# Shaping a minibinder against a Bacteroidales diguanylate cyclase

Our target was this sequence from a Bacteroidales diguanylate cyclase: MTEDEELKARIEAAKKDLSFFSLYWDDIQNTDWISDEELEEGINDCLDDLNDAQDKLNENGSPP

Our starting point was this 91-residue minibinder: VPPLTKAEAATRVQELVEIAVKVKDKKEFERFRRRVRAVVQSLSNSNVEKLIEAGQEVGAEKGKTEEGRSAKILTFFLIEEFRKKKEAAAA

Predicted structure:
């Protein structure tokens, strides 16, 4: 797998994870074991990974 | 290492969901998290993806039941541990 293919896979995975969080946020929040802060951290980690992968892909000059 | 079938992934997820449903305190919760991490670390990336899909399917099917919420929590930790694993491999 090339670096560009790997970066695109990271972007796809991050988008899939964000979709899961968006759909099920309320259900996960109803538990006693995961705080709002942990959920927000998970989302922010996904966004950071998405932005990092996109930035590196742009540096390589690859089309989106 | 042979890939997991969809049936094997569903069985593995169901076992983890049953553990998650029984968690009663913080100590049991941390043990559950360690078990999820060990599962993610021991499987190929393709197999972990199958577990995440199976967990999402159980969560959607069971809805707002205790089992459904537990499946969603499991899926959240599978995703989080998988992201950590992929970051470590990229470093």

Picture the target's site as a hydrophobic patch ringed with acids. Phe20, Phe21, Tyr24, Ile28 and Leu39 sat on helices, with Trp33 and Ile34 in a loop. Around them lay Asp17, Asp27, Glu38, Asp45 and Asp49, plus the basic Lys16. The binder met this surface mainly through helix 4.

Every structure and binding effect described here was computed rather than measured. Each mutant was built on the best design so far, the incumbent, and compared with it. All changes were the binder's, as is any residue not assigned to the target.

## Helix 3 and the hydrophobic centre

Gln56→Arg strengthened predicted binding. On helix 3, glutamine had rested against target Phe20. Arginine kept that contact and added a salt bridge to target Asp17, while also lying against the like-charged target Lys16. The added contacts plausibly outweighed that repulsion, and this mutant became the incumbent.

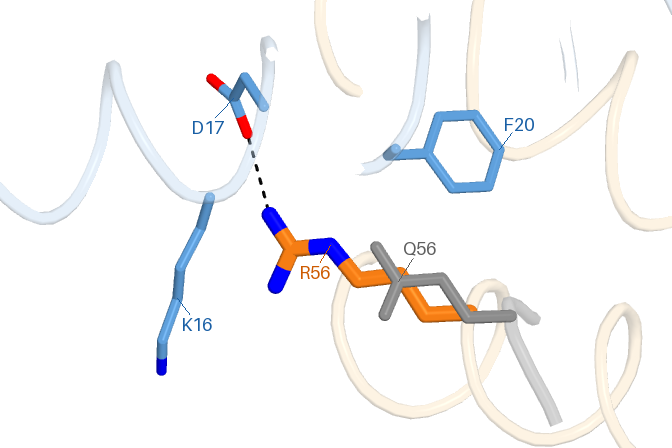
Gln56→Arg beside target Lys16, Asp17 and Phe20, with the old side chain gray, the new one orange and target residues blue. In every panel, a dashed line is a polar contact in that particular model; the discussion ignores those that don't recur across predictions.

The Thr75→Leu/Arg83→His mutant was predicted to associate less readily and was dropped. On helix 4, either residue at 75 touched target Phe20. His83 stayed against the target but lacked arginine's salt bridges to target Asp17 and Asp49, the likelier cause of the loss.

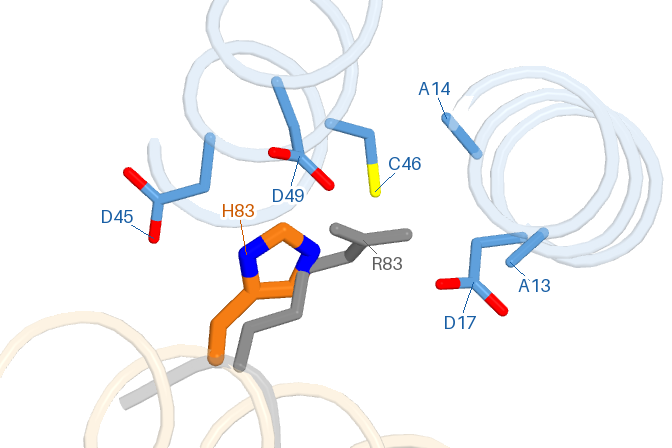
Arg83→His near target Asp17, Asp45, Cys46 and Asp49.

Set against the incumbent, Phe29→Trp/Phe76→Arg was far inferior in modelled binding, with no reliable bound arrangement. Phe29 had covered target Trp33 and Ile34, while Phe76 had nestled among target Phe21, Ile34 and Leu39. Burying a charge there would be costly, although the bulkier tryptophan may have contributed.

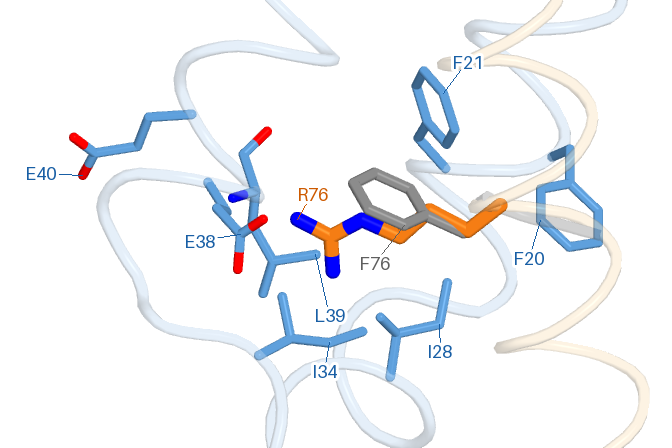
Phe76→Arg, laid onto the earlier pose, among target Phe21, Ile34 and Leu39.

Next to the incumbent, the Arg56→Lys mutant was predicted to bind far worse, and it could not be placed with confidence. Positive charge alone evidently did not replace arginine's contacts with target Lys16, Asp17 and Phe20. Why so conservative a change cost so much remained unclear.

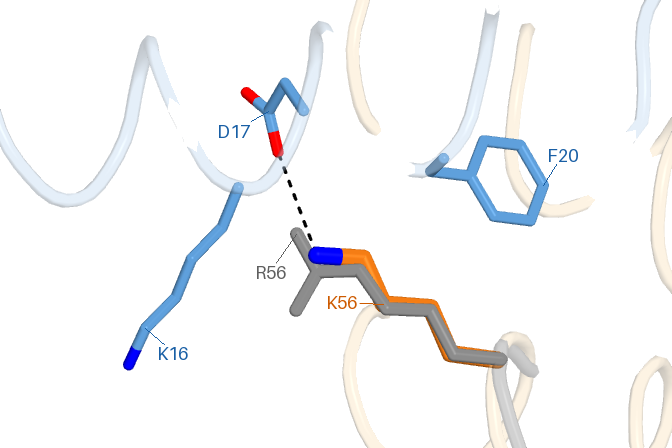
Arg56→Lys beside target Lys16, Asp17 and Phe20.

## The rim around target Trp33 and Tyr24

Val23→Ile/Ala60→Trp weakened predicted binding and left the binder's placement uncertain. Val23, in a loop, had only grazed target Trp33, as had Ala60 target Tyr24. Extra bulk may have crowded either spot.

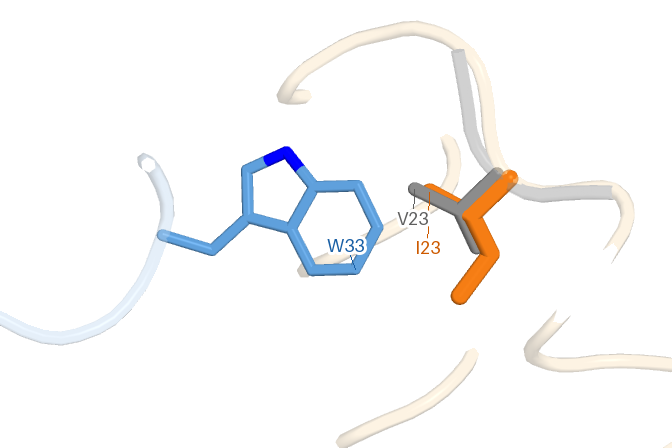
Val23→Ile beside target Trp33.

The Glu53→Asp/Phe77→Leu mutant was expected to associate about as readily as the incumbent, which stayed. Neither acid at 53 had a steady partner. Leu77 gave up phenylalanine's contact with target Ile34, while Phe76 picked up target Ile28 and Glu38, perhaps in compensation.

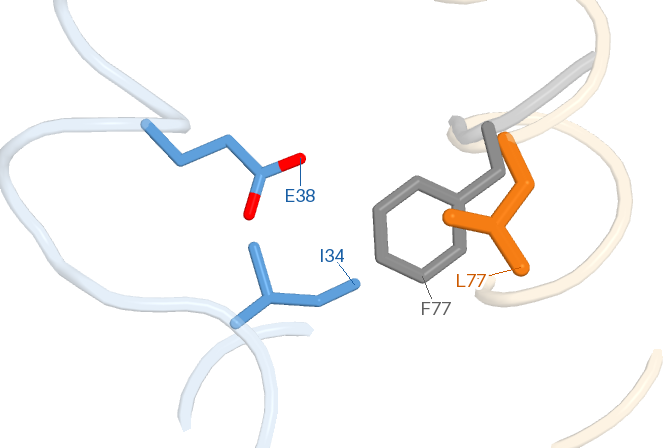
Phe77→Leu near target Ile34 and Glu38.

Compared with the incumbent, Gly59→Ala/Glu87→Lys proved superior in computed binding, and both changes were carried forward. Alanine's methyl group settled against target Tyr24, which glycine had scarcely reached. At 87, a glutamate without a steady partner became a lysine that formed a salt bridge with target Asp45. Either the packing or the charge reversal could have supplied the gain.

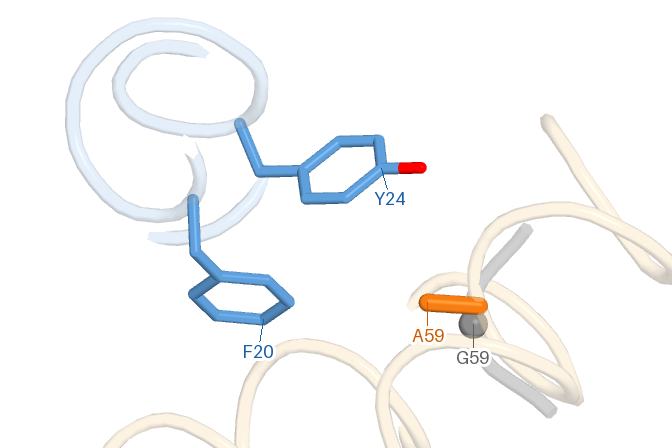
Gly59→Ala beside target Phe20 and Tyr24.

## Position 56 and the face of helix 4

The Arg56→Met mutant was predicted to bind about equally well, so arginine stayed. Methionine lost the bridge to target Asp17 but still lay against target Lys16 and Phe20, without charge repulsion. Meanwhile, Glu53 paired with target Lys16 and Lys26 met target Trp33. These exchanges apparently balanced out.

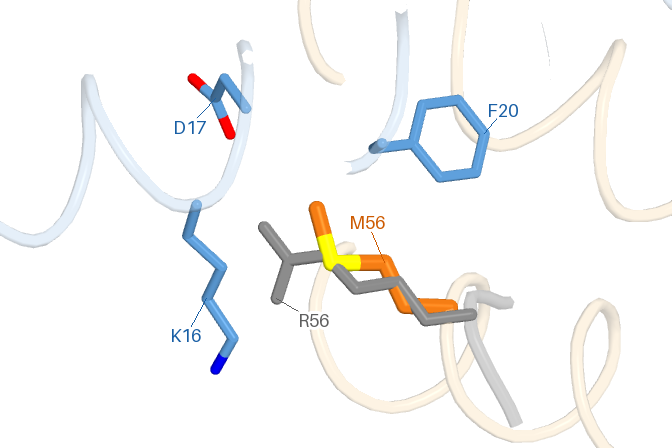
Arg56→Met beside target Lys16, Asp17 and Phe20.

Phe76→Glu/Ile79→His greatly weakened predicted binding, and no dependable complex emerged. Phe76 had filled the hydrophobic centre, with Ile79 alongside on target Asp17, Phe20 and Phe21. Polar replacements probably suited this patch badly, especially an acid so near target Glu38.

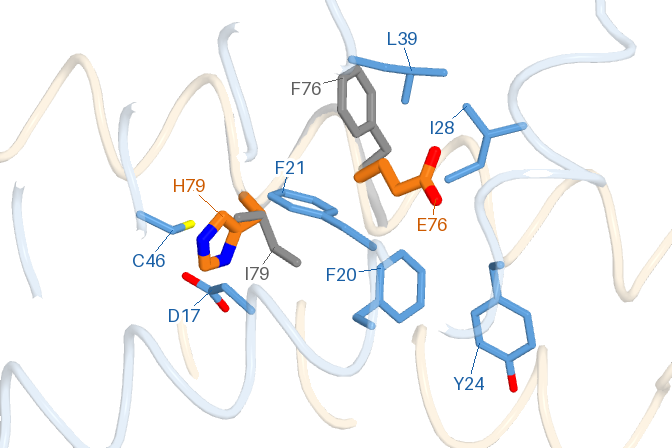
Phe76→Glu/Ile79→His, laid onto the earlier pose, near target Phe20, Phe21 and Leu39.

The Arg56→Leu/Lys72→Tyr mutant was modelled as associating far less readily, without a convincing placement. Lys72 had stretched along target Tyr24 to pair with target Asp27, a salt bridge tyrosine cannot make. Since methionine was tolerated at 56, suspicion fell on position 72, though branched leucine might also have fitted poorly.

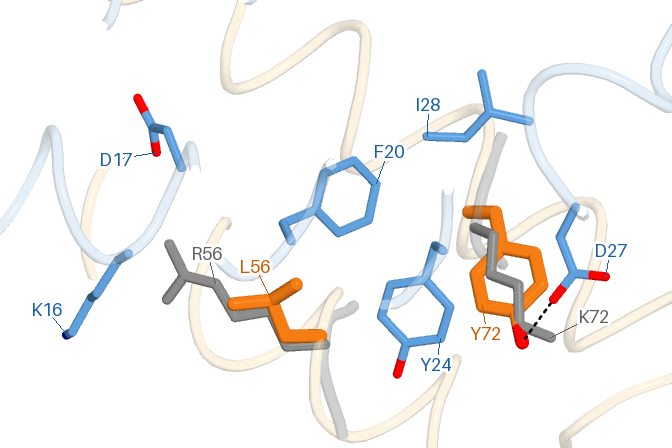
Arg56→Leu/Lys72→Tyr near target Asp17, Phe20, Tyr24 and Asp27.

Set against the incumbent, Ile79→Met/Glu80→Arg was essentially indistinguishable in predicted binding and was not kept. Methionine preserved isoleucine's contacts. Arg80 replaced an acid facing target Glu38 and formed salt bridges to target Glu38, Glu41 and Asp45. Why no benefit? Possibly these pairings merely repaid the cost of displacing water from the charges.

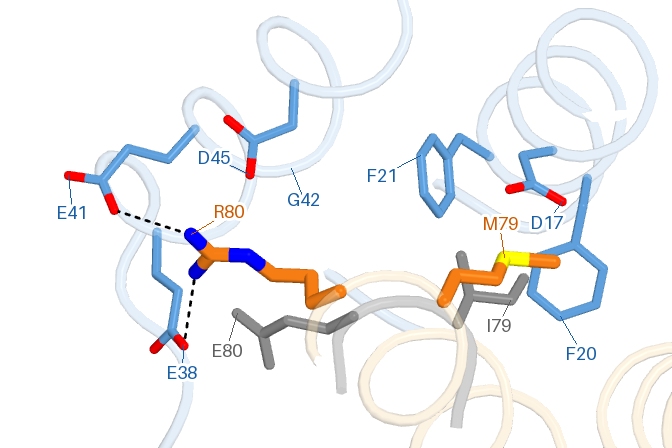
Ile79→Met/Glu80→Arg near target Phe20, Phe21, Glu38, Glu41 and Asp45.

With Phe77→Leu alone, the design was predicted to bind better and became the incumbent. Position 77 again lost target Ile34, while Arg69 gained a contact with target Thr31. That trade did not clearly explain the improvement. Recall that the same change had been neutral alongside Glu53→Asp in an earlier incumbent, so context seemed to matter.

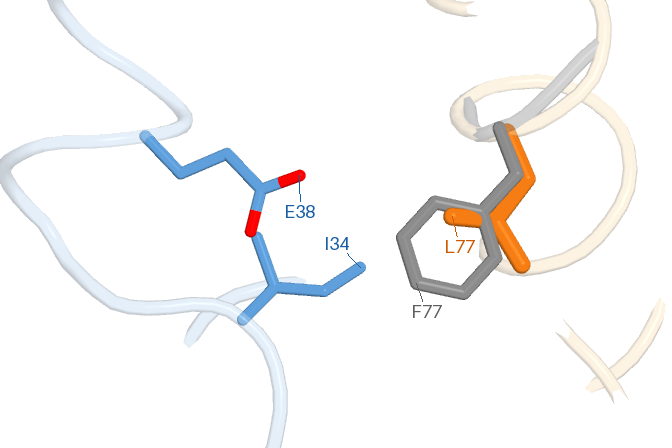
Phe77→Leu near target Ile34 and Glu38.

## The flank at target Tyr24 and Asp27

Ala59→Leu sharply weakened computed binding. Leucine reached target Phe20 as well as Tyr24, but Arg56 came off target Phe20, and Lys64 lost its packing and salt bridge with target Asp27. The larger side chain seemed to gain contact at its neighbours' expense.

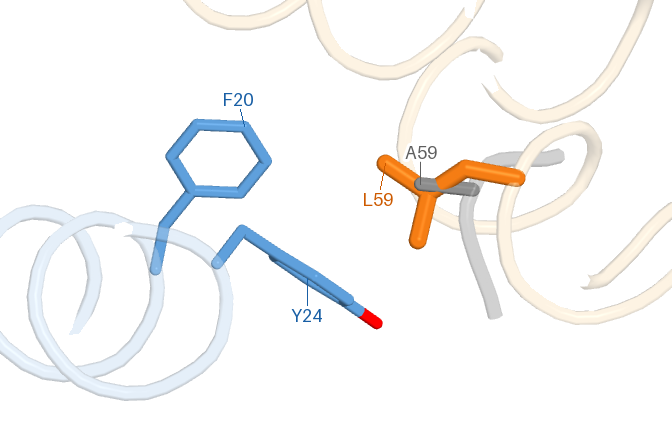
Ala59→Leu beside target Phe20 and Tyr24.

The Ala60→Glu mutant was expected to associate about as readily as the incumbent, so alanine remained. Both residues only brushed target Tyr24, suggesting that this helix 3 position contributed little directly.

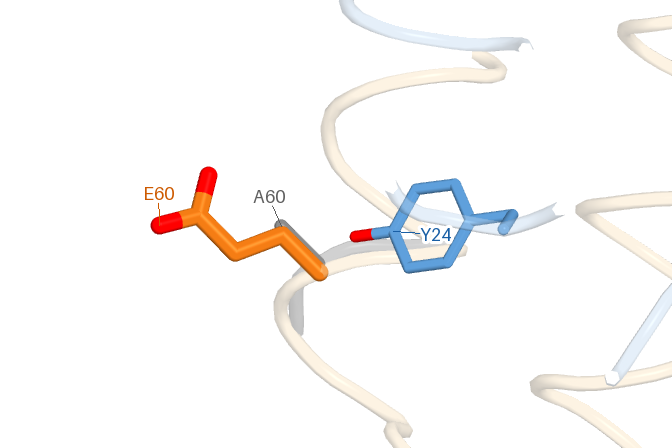
Ala60→Glu beside target Tyr24.

Compared with the incumbent, Lys26→Ser/Ala59→Trp was inferior in predicted binding. Position 26 hardly reached target Trp33 either way. Trp59 left target Tyr24 for target Phe20, Leu23 and Asp27. Arg56 gained a hydrogen bond to the backbone of target Lys16, but Lys64 and Arg69 lost their packing on target Asp27 and Thr31, respectively. Again, bulk at 59 may have disturbed its surroundings.

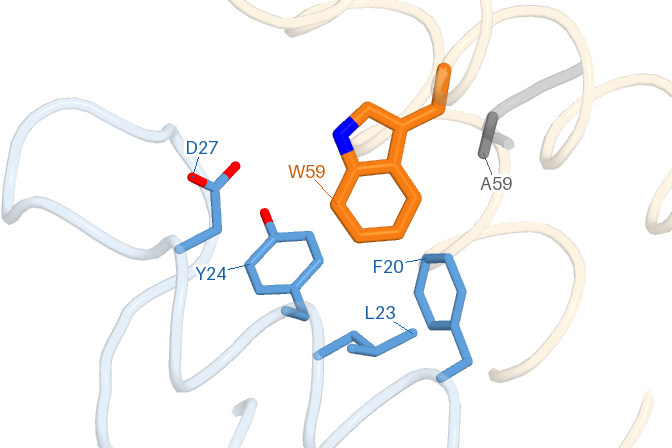
Ala59→Trp among target Phe20, Leu23, Tyr24 and Asp27.

## The acidic border

The Arg33→Glu/Arg69→Met mutant was predicted to bind far worse, with no trustworthy bound structure. Arg33, on helix 2, had paired with target Glu38, and Arg69 had leaned on target Thr31. Turning attraction into repulsion at 33 was a plausible cause, but that change was never tested alone.

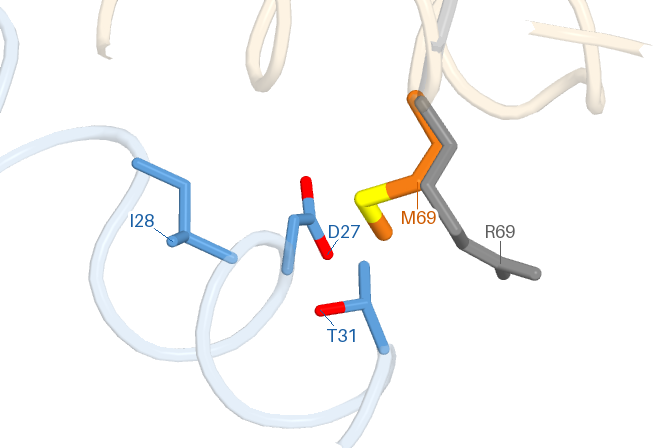
Arg69→Met, laid onto the earlier pose, near target Asp27, Ile28 and Thr31.

Arg83→Val greatly weakened modelled binding. Arginine had lain over target Cys46 and bridged target Asp17, Asp45 and Asp49, whereas valine merely touched that Asp45. Lys86 found target Asp49, but Lys64 lost target Asp27. As with histidine earlier, a shorter, largely uncharged side chain appeared unable to serve this acidic cluster.

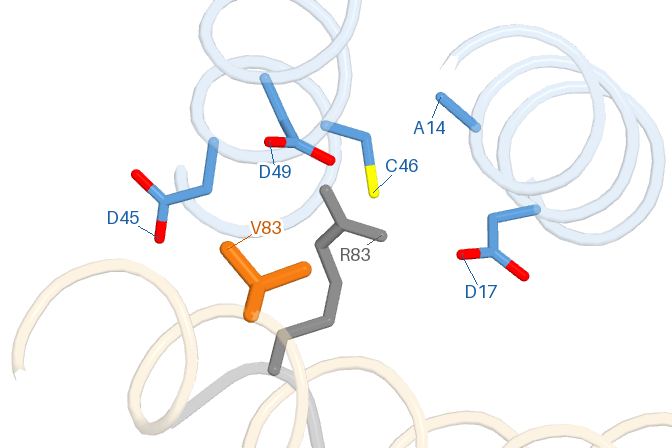
Arg83→Val near target Asp17, Asp45, Cys46 and Asp49.

The Arg69→Asp/Glu80→Thr mutant was predicted to associate more readily, and both changes were kept. Thr80 only skimmed target Phe21 and Gly42, but removed an acid from beside target Glu38. Asp69 gave up target Thr31 and sat near the like-charged target Asp27, and Arg83 lost its bridge to target Asp45. However, Lys72 and Ile73 both gained packing on target Ile28. That closer fit and the relief at 80 may have outweighed the costs.

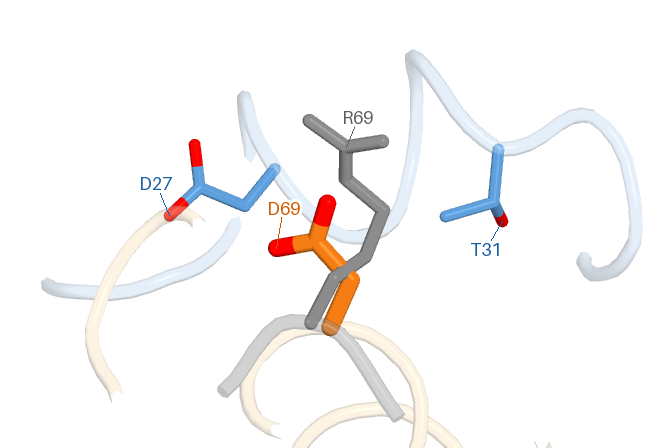
Arg69→Asp near target Asp27 and Thr31.

## The whole interface

That mutant was the best overall, with far better predicted binding than the start. It carried Gln56→Arg/Gly59→Ala/Arg69→Asp/Phe77→Leu/Glu80→Thr/Glu87→Lys.

Its sequence was: VPPLTKAEAATRVQELVEIAVKVKDKKEFERFRRRVRAVVQSLSNSNVEKLIEAGREVAAEKGKTEEGDSAKILTFLLITEFRKKKKAAAA

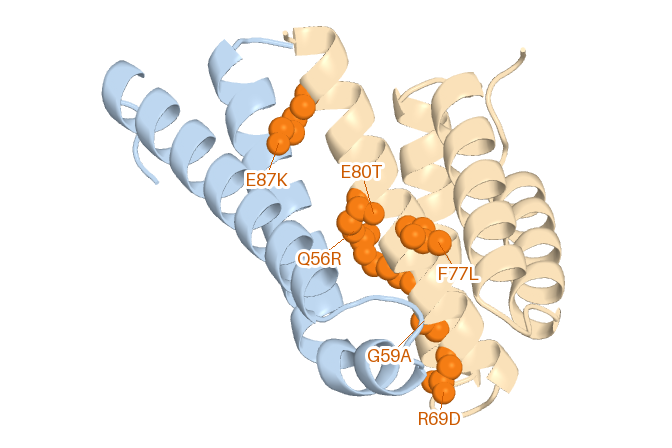
The final complex, with the target pale blue, the binder pale orange and side chains that differ from the start as orange spheres.

So what did this target want? The predictions favoured a hydrophobic centre, with Phe76 and Ile79 over the patch around target Phe21, and Phe29 on the target's Trp33 loop. They favoured small alanine at 59, leucine over phenylalanine at 77, and arginine or methionine at 56 against target Phe20.

Around that centre, they favoured long, positive side chains facing the target's acids. Arg83 was the clearest case, while support for Arg33, Lys72 and Lys87 came from paired changes. Extra salt bridges were no guarantee, however, and the best design held neutral threonine at 80.

The predictions argued against lysine at 56, bulk at 59 and short side chains at 83, and, on the evidence of paired changes, against any charge in place of Phe76.